The target is a DUF7344 domain-containing protein from Haloprofundus.

Target sequence: MIDRLYSVLANEDRRAVLDYFDGTPGETASLEDLADYLVDRRDGEDARSHERTLVRLHHVDLPKLAAAGIIDYDARTHTISYRGHPRVEKIEEL

Starting nanobody, numbered sequentially along the chain: EVQLVESGGGLVQAGGSLRLSCVASGIIIENNMIAWYRQPPGNERDWVATILRSYTEAADSVKGRFTVSRDNAKNTLYLQMNSLEPEDTATYYCWDFKENIWGQGTLVTVSS

This is the structural model for those sequences.
């Protein structure tokens, strides 16, 4: 359980998703809004950075965050809901 | 109405190659996120590879062996599968992100 949280949050992009919500449970976002946010964090990006971010969010990162109970992802509406996780603070101390 | 139809599946020996096709109708896939998934017997569907505009990516398990591509004139998605192994045996599905529509699947069986 805690080892799963460490693995999921070892990735910089997955941590950036948490930063987007600023720890506010119940807050929602669209996939496009998250992708824009992640791309804007990276100076010097190119057009493929946006496509890569969308593809990886949908297929890899959002599913991993959802499996860890941190978010809910509705692939039909492309909507993310932040659930929060009480132990995320411990992981981020590393 | 939106339809995705897969074809090209069949029986192939380990080490062989196969190309799958997915013909789309009712949507234009050129700018869509569209993907291949597979469902091994008795298992869940796994992501295989995706194309979005000019960007492609494959799952780690097939990277270097499988290549996704698209022919915009034919509105068709392809999966080139090389160096096939028995663990690649599965029903392969085409999937469109925007409409959340699946094809009916095409069976690939890799014999040892």
């Amino acid at each position: 359980m805690i080892d799963r949280l460490y693995s999921v949050l070892a990735n910089e992009d997955r941590r950036a998703v948490l930063d987007y919500f600023d720890g506010t449970p119940g807050e929602t976002a669209s996939l496009e809004d998250l992708a824009d946010y992640l791309v804007d964090r990276r100076d010097g990006e190119d057009a493929r950075s946006h496509e890569r971010t969308l593809v990886r969010l949908h297929h890899v990162d959002l599913p991993k965050l959802a499996a860890a109970g941190i978010i809910d992802y509705d692939a039909r509406t492309h909507t993310i809901s932040y659930r929060g996780h009480p132990r995320v603070e411990k992981i981020e101390e590393l | 109405e939106v339809q995705l139809v897969e074809s090209g599946g069949g029986l192939v020996q380990a080490g062989g190659s196969l190309r799958l096709s997915c013909v789309a109708s009712g949507i234009i896939i050129e700018n869509n996120m569209i993907a291949w998934y597979r469902q091994p017997p008795g298992n869940e569907r796994d992501w295989v590879a995706t194309i979005l505009r000019s960007y492609t990516e494959a799952a780690d398990s097939v990277k270097g062996r499988f290549t996704v591509s698209r022919d915009n004139a034919k509105n068709t998605l392809y999966l080139q599968m090389n160096s096939l192994e028995p663990e690649d045996t599965a029903t392969y599905y085409c999937w469109d992100f925007k409409e959340n529509i699946w094809g009916q699947g095409t069976l690939v069986t890799v014999s040892s």

All structures and binding effects here are computed predictions, and none has been measured.

The first mutant combines R53->N in the nanobody's CDR2 with W95->L in CDR3. R53 forms a salt bridge with the target's E51, and W95 rests against the target's H58. This mutant outperforms the starting design in silico and becomes the running best. N53 still meets E51, now through a hydrogen bond, while L95 only grazes H58. The contacts don't explain the gain, and this mutant alone can't tell us which mutation is responsible.

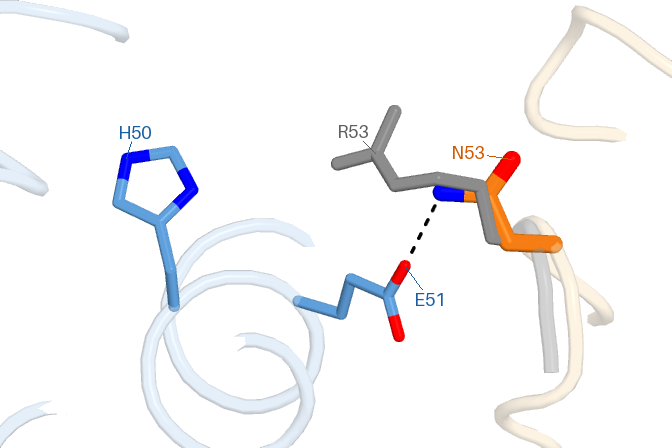
R53->N beside target H50 and E51, with the old side chain in gray, the new one in orange and target residues in blue. Each close-up shows one of several predicted models, with close polar atoms joined by dashes; only those that persist from model to model count as bonds in the text.

Next is E57->P in CDR2, replacing a glutamate that lies against the target's R56 and forms a salt bridge with it. The mutant ranks far lower than the running best. Proline makes only a glancing contact with target V55, and the nanobody's L52 loses touch with target L54. Losing the charge pair is a likely cause, and proline's rigid ring may also distort the local backbone.

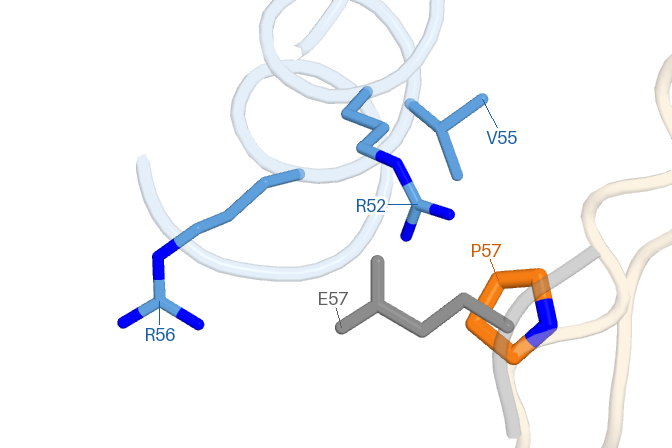
E57->P with target R52, V55 and R56.

M33->E in CDR1 comes together with Y55->F in CDR2. M33 sits on the target's L54 and V55, while Y55 lies across the target's R48, E51, R52 and V55. By the model, this mutant is much less likely to bind, and it cannot be placed reliably on the target. Burying a carboxylate against leucine and valine would be costly, but the missing tyrosine hydroxyl could matter too.

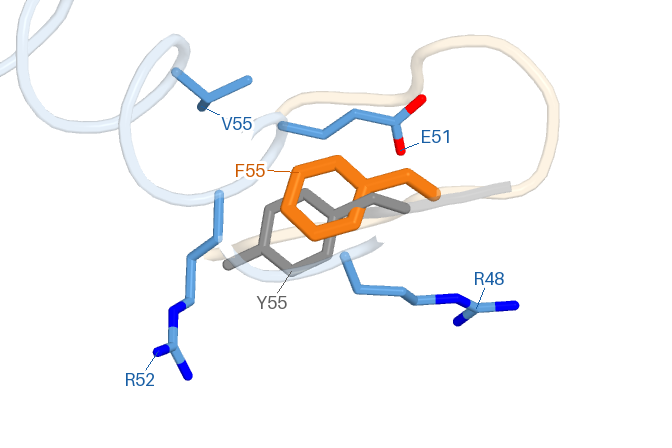
Y55->F with target R48, E51, R52 and V55.

Y55->N changes just the tyrosine, swapping the ring that spans target R48, E51, R52 and V55 for a short amide. It underperforms the running best badly in silico, with no trustworthy binding pose. Asparagine is probably too small to cover V55 and the long stems of the charged side chains around it.

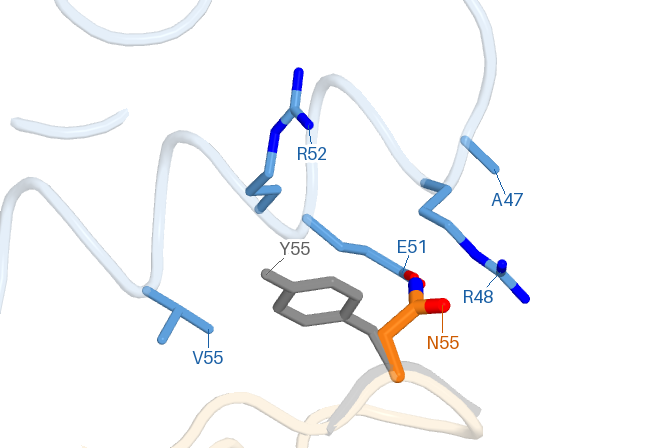
Y55->N overlaid on the earlier design's pose, with target A47, R48, E51, R52 and V55.

Another mutant pairs E57->D with N100->W in CDR3. E57 is the salt-bridge partner of target R56, and N100 touches A75 and R76 in a target loop. The pair ranks far lower. D57 keeps the salt bridge, W100 touches the same loop residues, and the nanobody's M33 gains contact with target H58. However, its F97 loses a backbone hydrogen bond to target H78, and its K63 ends up near the similarly positive R56. Either the shorter acid or the bulky tryptophan could be shifting the fit.

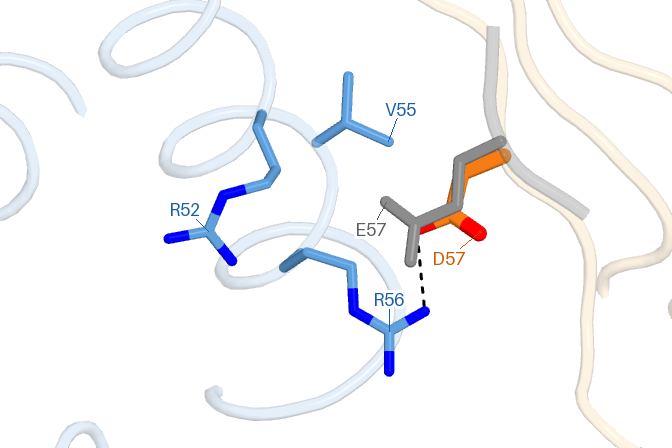
E57->D with target R52, V55 and R56.

Y55->R puts a long, positive side chain in place of the ring lying over target R48, E51, R52 and V55. The model finds this mutant far less likely to bind. The nanobody moves to a different pose, where R55 is close to the target's R87 and K90, both also positive. Arginine has plenty of reach, so the original site probably depends on the ring's shape, and may also resist another positive charge beside R48 and R52.

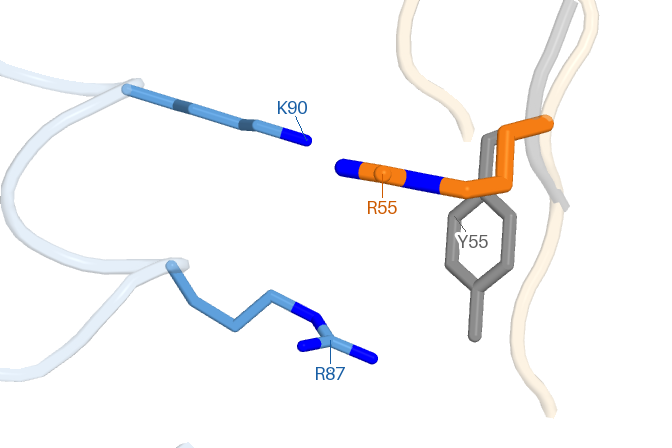
Y55->R with the old binder overlaid on the new pose, showing target R87 and K90.

F97->A removes a ring from CDR3. The phenylalanine contacts target L31, H58 and H78, and its backbone hydrogen-bonds to H78. This mutant ranks higher and takes over as the running best, carrying N53 and L95 with it. A97 keeps the H58 contact and the backbone hydrogen bond, and the nanobody's M33 now reaches H58 as well. The smaller side chain may let the nanobody settle more comfortably around that histidine, and the ring's extra contacts appear dispensable.

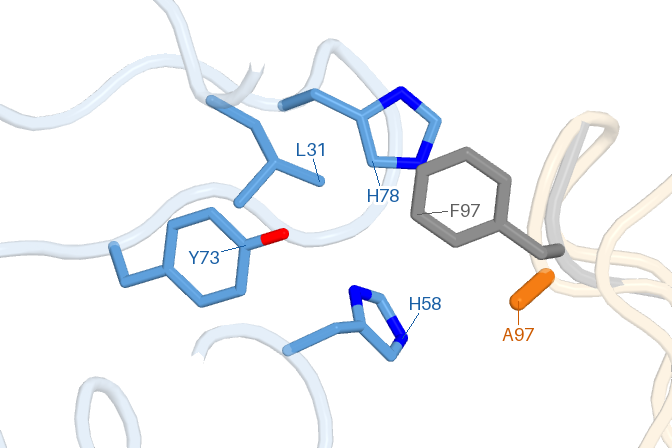
F97->A with target L31, H58, Y73 and H78.

In CDR2, L52->G strips away a side chain that nestles against target E51, L54 and V55. In silico the mutant underperforms the running best by a wide margin, and the model finds no convincing pose. Glycine presumably leaves the hydrophobic face of the target helix uncovered, and it may loosen the CDR2 loop too.

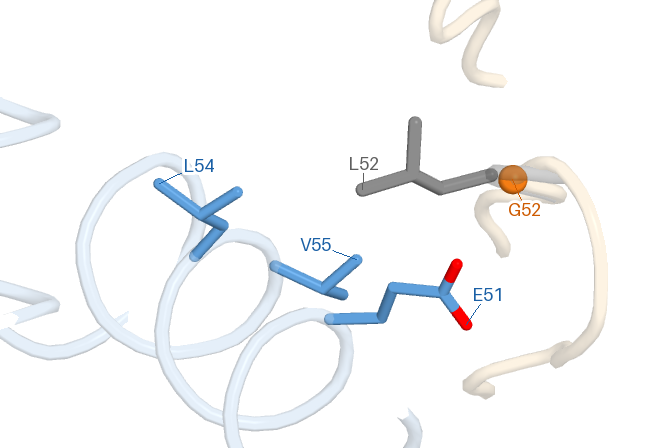
L52->G overlaid on the earlier design's pose, with target E51, L54 and V55.

N53->R restores the starting residue where asparagine touches and hydrogen-bonds to target E51. It ranks about level with the running best, which keeps N53. The salt bridge to E51 returns without a clear predicted benefit, perhaps because an exposed charge pair gains little over contact with water. This hints that W95->L drove the first mutant's gain, although the comparison is now made with A97 present.

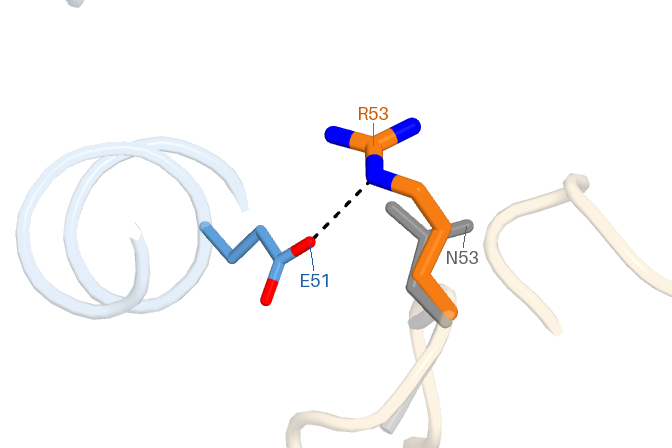
N53->R with target E51.

N53->Y replaces that same hydrogen-bonding partner of target E51 with an aromatic residue. By the model, binding is about as likely as before, and the running best stays. Tyrosine leans on E51 without the hydrogen bond, which suggests that the bond adds little and that there is room here for a large side chain.

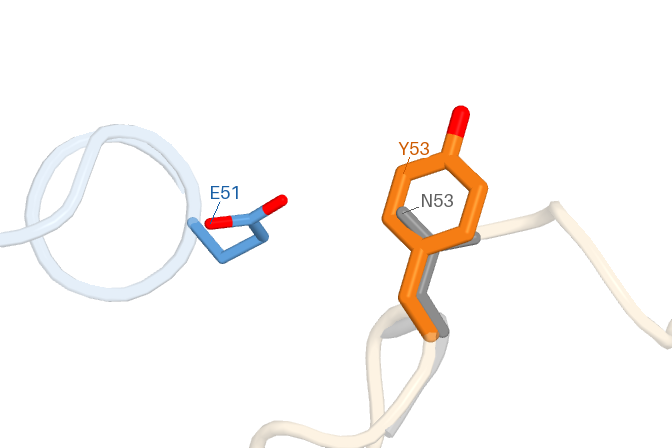
N53->Y with target E51.

With E57->Y, a tyrosine replaces the glutamate paired with target R56. The mutant ranks far below the running best. Y57 hydrogen-bonds to target E51 and contacts E51, R52 and V55, the patch that the nanobody's Y55 already covers. Meanwhile the nanobody's N53 and Y55 no longer rest against E51, and its L52 loses target L54. The new ring seems to crowd its neighbors while giving up the salt bridge, so its added contacts are a poor trade.

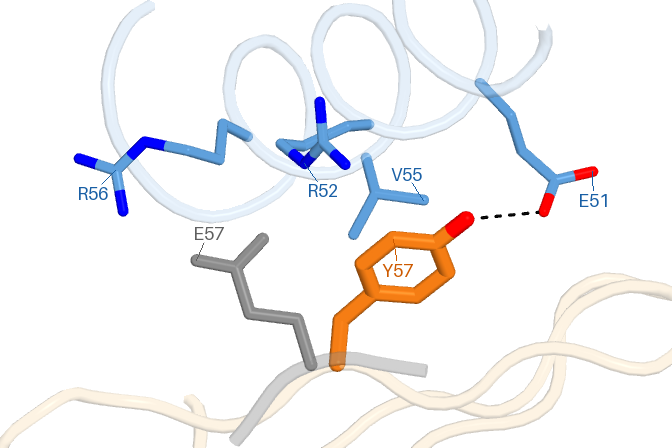
E57->Y with target E51, R52, V55 and R56.

A97->G removes the methyl group from a residue that touches target H58 and hydrogen-bonds through its backbone to target H78. The model rates this mutant much less likely to bind. The hydrogen bond survives, but the H58 contact goes, and the nanobody's M33 loses contact with target H59. The methyl probably fills a small space beside H58, and glycine may also make CDR3 too flexible.

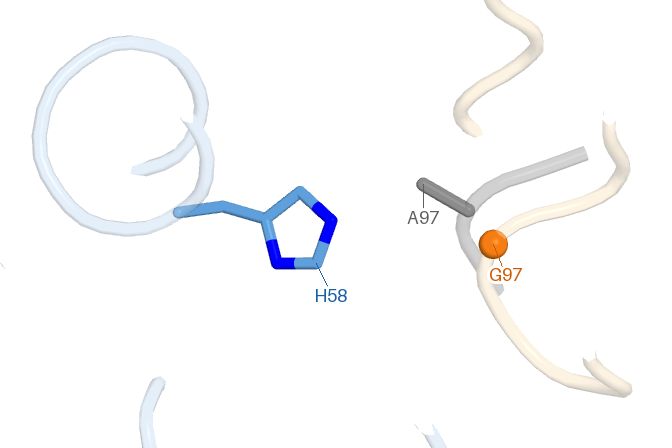
A97->G with target H58.

A97->P puts proline at the same spot, where alanine meets target H58 and bonds to target H78. It ranks far lower, and no dependable pose emerges. Proline lacks a backbone NH and restricts the chain's angles, so it may disrupt the hydrogen bond or the loop shape that supports it.

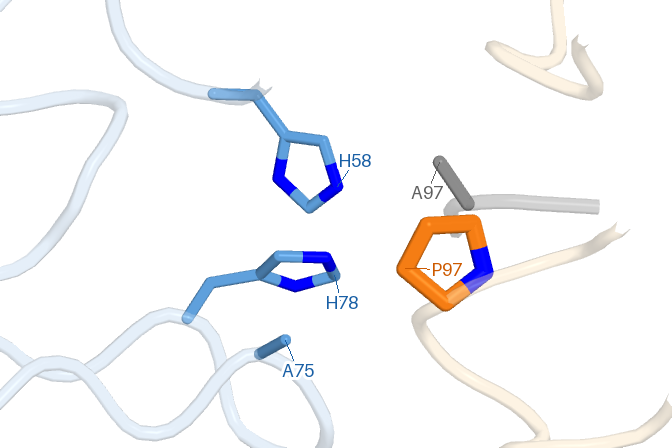
A97->P overlaid on the earlier design's pose, with target H58, A75 and H78.

M33->L is a conservative swap in CDR1, where the methionine now touches target L54, V55, H58 and H59. It underperforms the running best in silico, clearly though not drastically. Leucine keeps V55 and H59 but loses L54 and H58. Hydrophobicity alone appears insufficient, since methionine's longer, unbranched chain can follow the helix surface in a way that leucine's probably cannot.

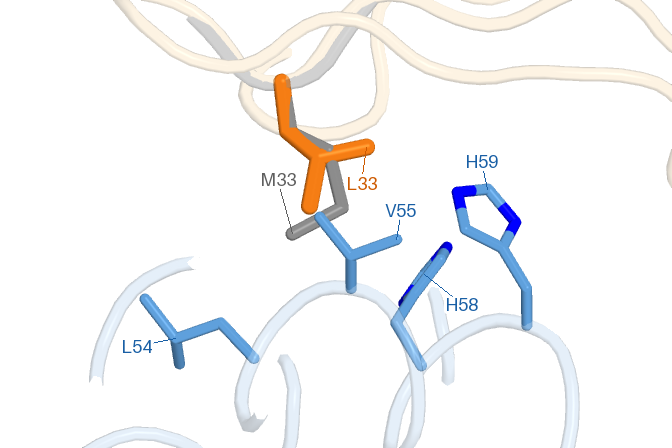
M33->L with target L54, V55, H58 and H59.

T50->K and Y55->F arrive together in CDR2. T50 sits against target V55 and H59 and hydrogen-bonds to H59, while Y55 covers target E51, R52 and V55. By the model, the mutant is far less likely to bind, and its placement on the target is unreliable. A long, charged lysine plausibly fits poorly in threonine's tight space. Still, both mutants containing Y55->F carry a second mutation, so phenylalanine can be neither blamed nor cleared.

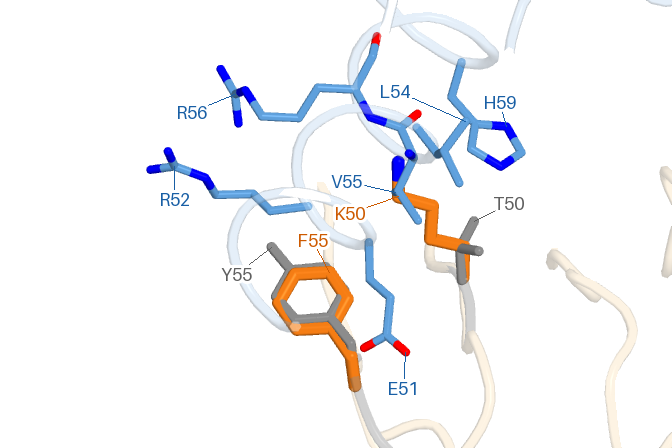
T50->K and Y55->F overlaid on the earlier design's pose, with target E51, R52, L54, V55, R56 and H59.

N53->G removes the side chain that touches and hydrogen-bonds to target E51. The ranking is essentially unchanged, and the running best stays. Glycine hardly reaches E51 at all. With asparagine, arginine, tyrosine and glycine all ranking alike, this side chain appears to contribute little to predicted binding.

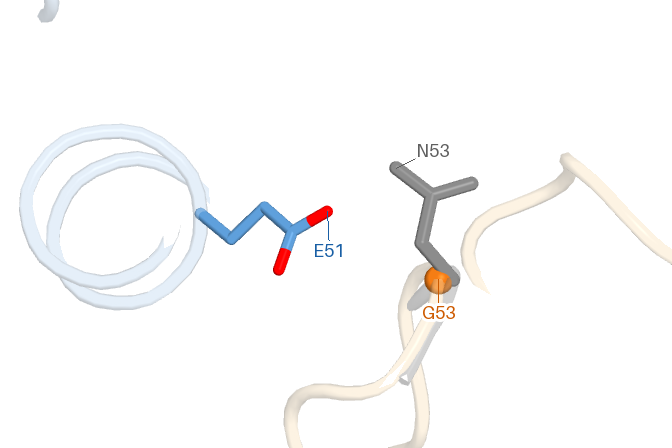
N53->G with target E51.

The best design overall carries R53->N, W95->L and F97->A. It ranks far higher than the starting nanobody, and its interface is predicted with confidence.

Its sequence: EVQLVESGGGLVQAGGSLRLSCVASGIIIENNMIAWYRQPPGNERDWVATILNSYTEAADSVKGRFTVSRDNAKNTLYLQMNSLEPEDTATYYCLDAKENIWGQGTLVTVSS

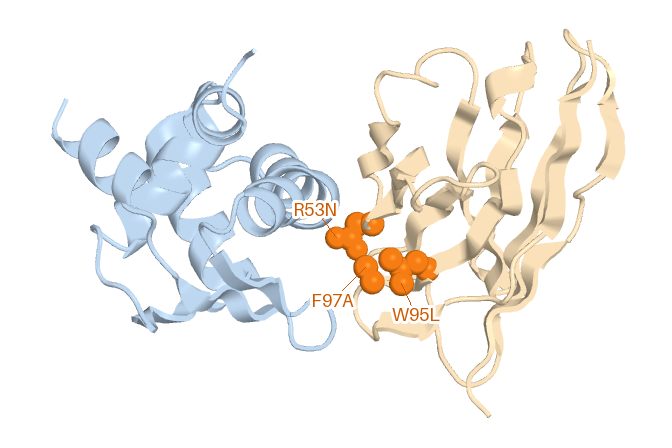
The whole final complex, with the target in pale blue, the nanobody in pale orange and the side chains that differ from the start as orange spheres.

The predictions favor a binder that closely covers the target's helical surface from E51 to V60. On the nanobody, that means a flexible hydrophobic methionine at 33 and a leucine at 52 over target L54 and V55, a tyrosine at 55 across target E51, R52 and V55, and a glutamate at 57 paired with target R56. The nanobody's T50 and framework Y37 hydrogen-bond to target H59, and framework W47 contacts target V55, H59 and V60. These three are sensible to keep, though none is mutated on its own here.

Near target H58, the predictions favor modest side chains in CDR3: alanine at 97, with its backbone hydrogen bond to target H78 intact, and, less certainly, leucine at 95. Position 53 accepts every residue tried and is the natural place for variation. The predictions argue against glycine at 52 or 97, proline at 57 or 97, tyrosine at 57, asparagine or arginine at 55, and leucine at 33. Charges at 33 or 50, aspartate at 57 and tryptophan at 100 are also suspect, but the evidence against them comes only from double mutants.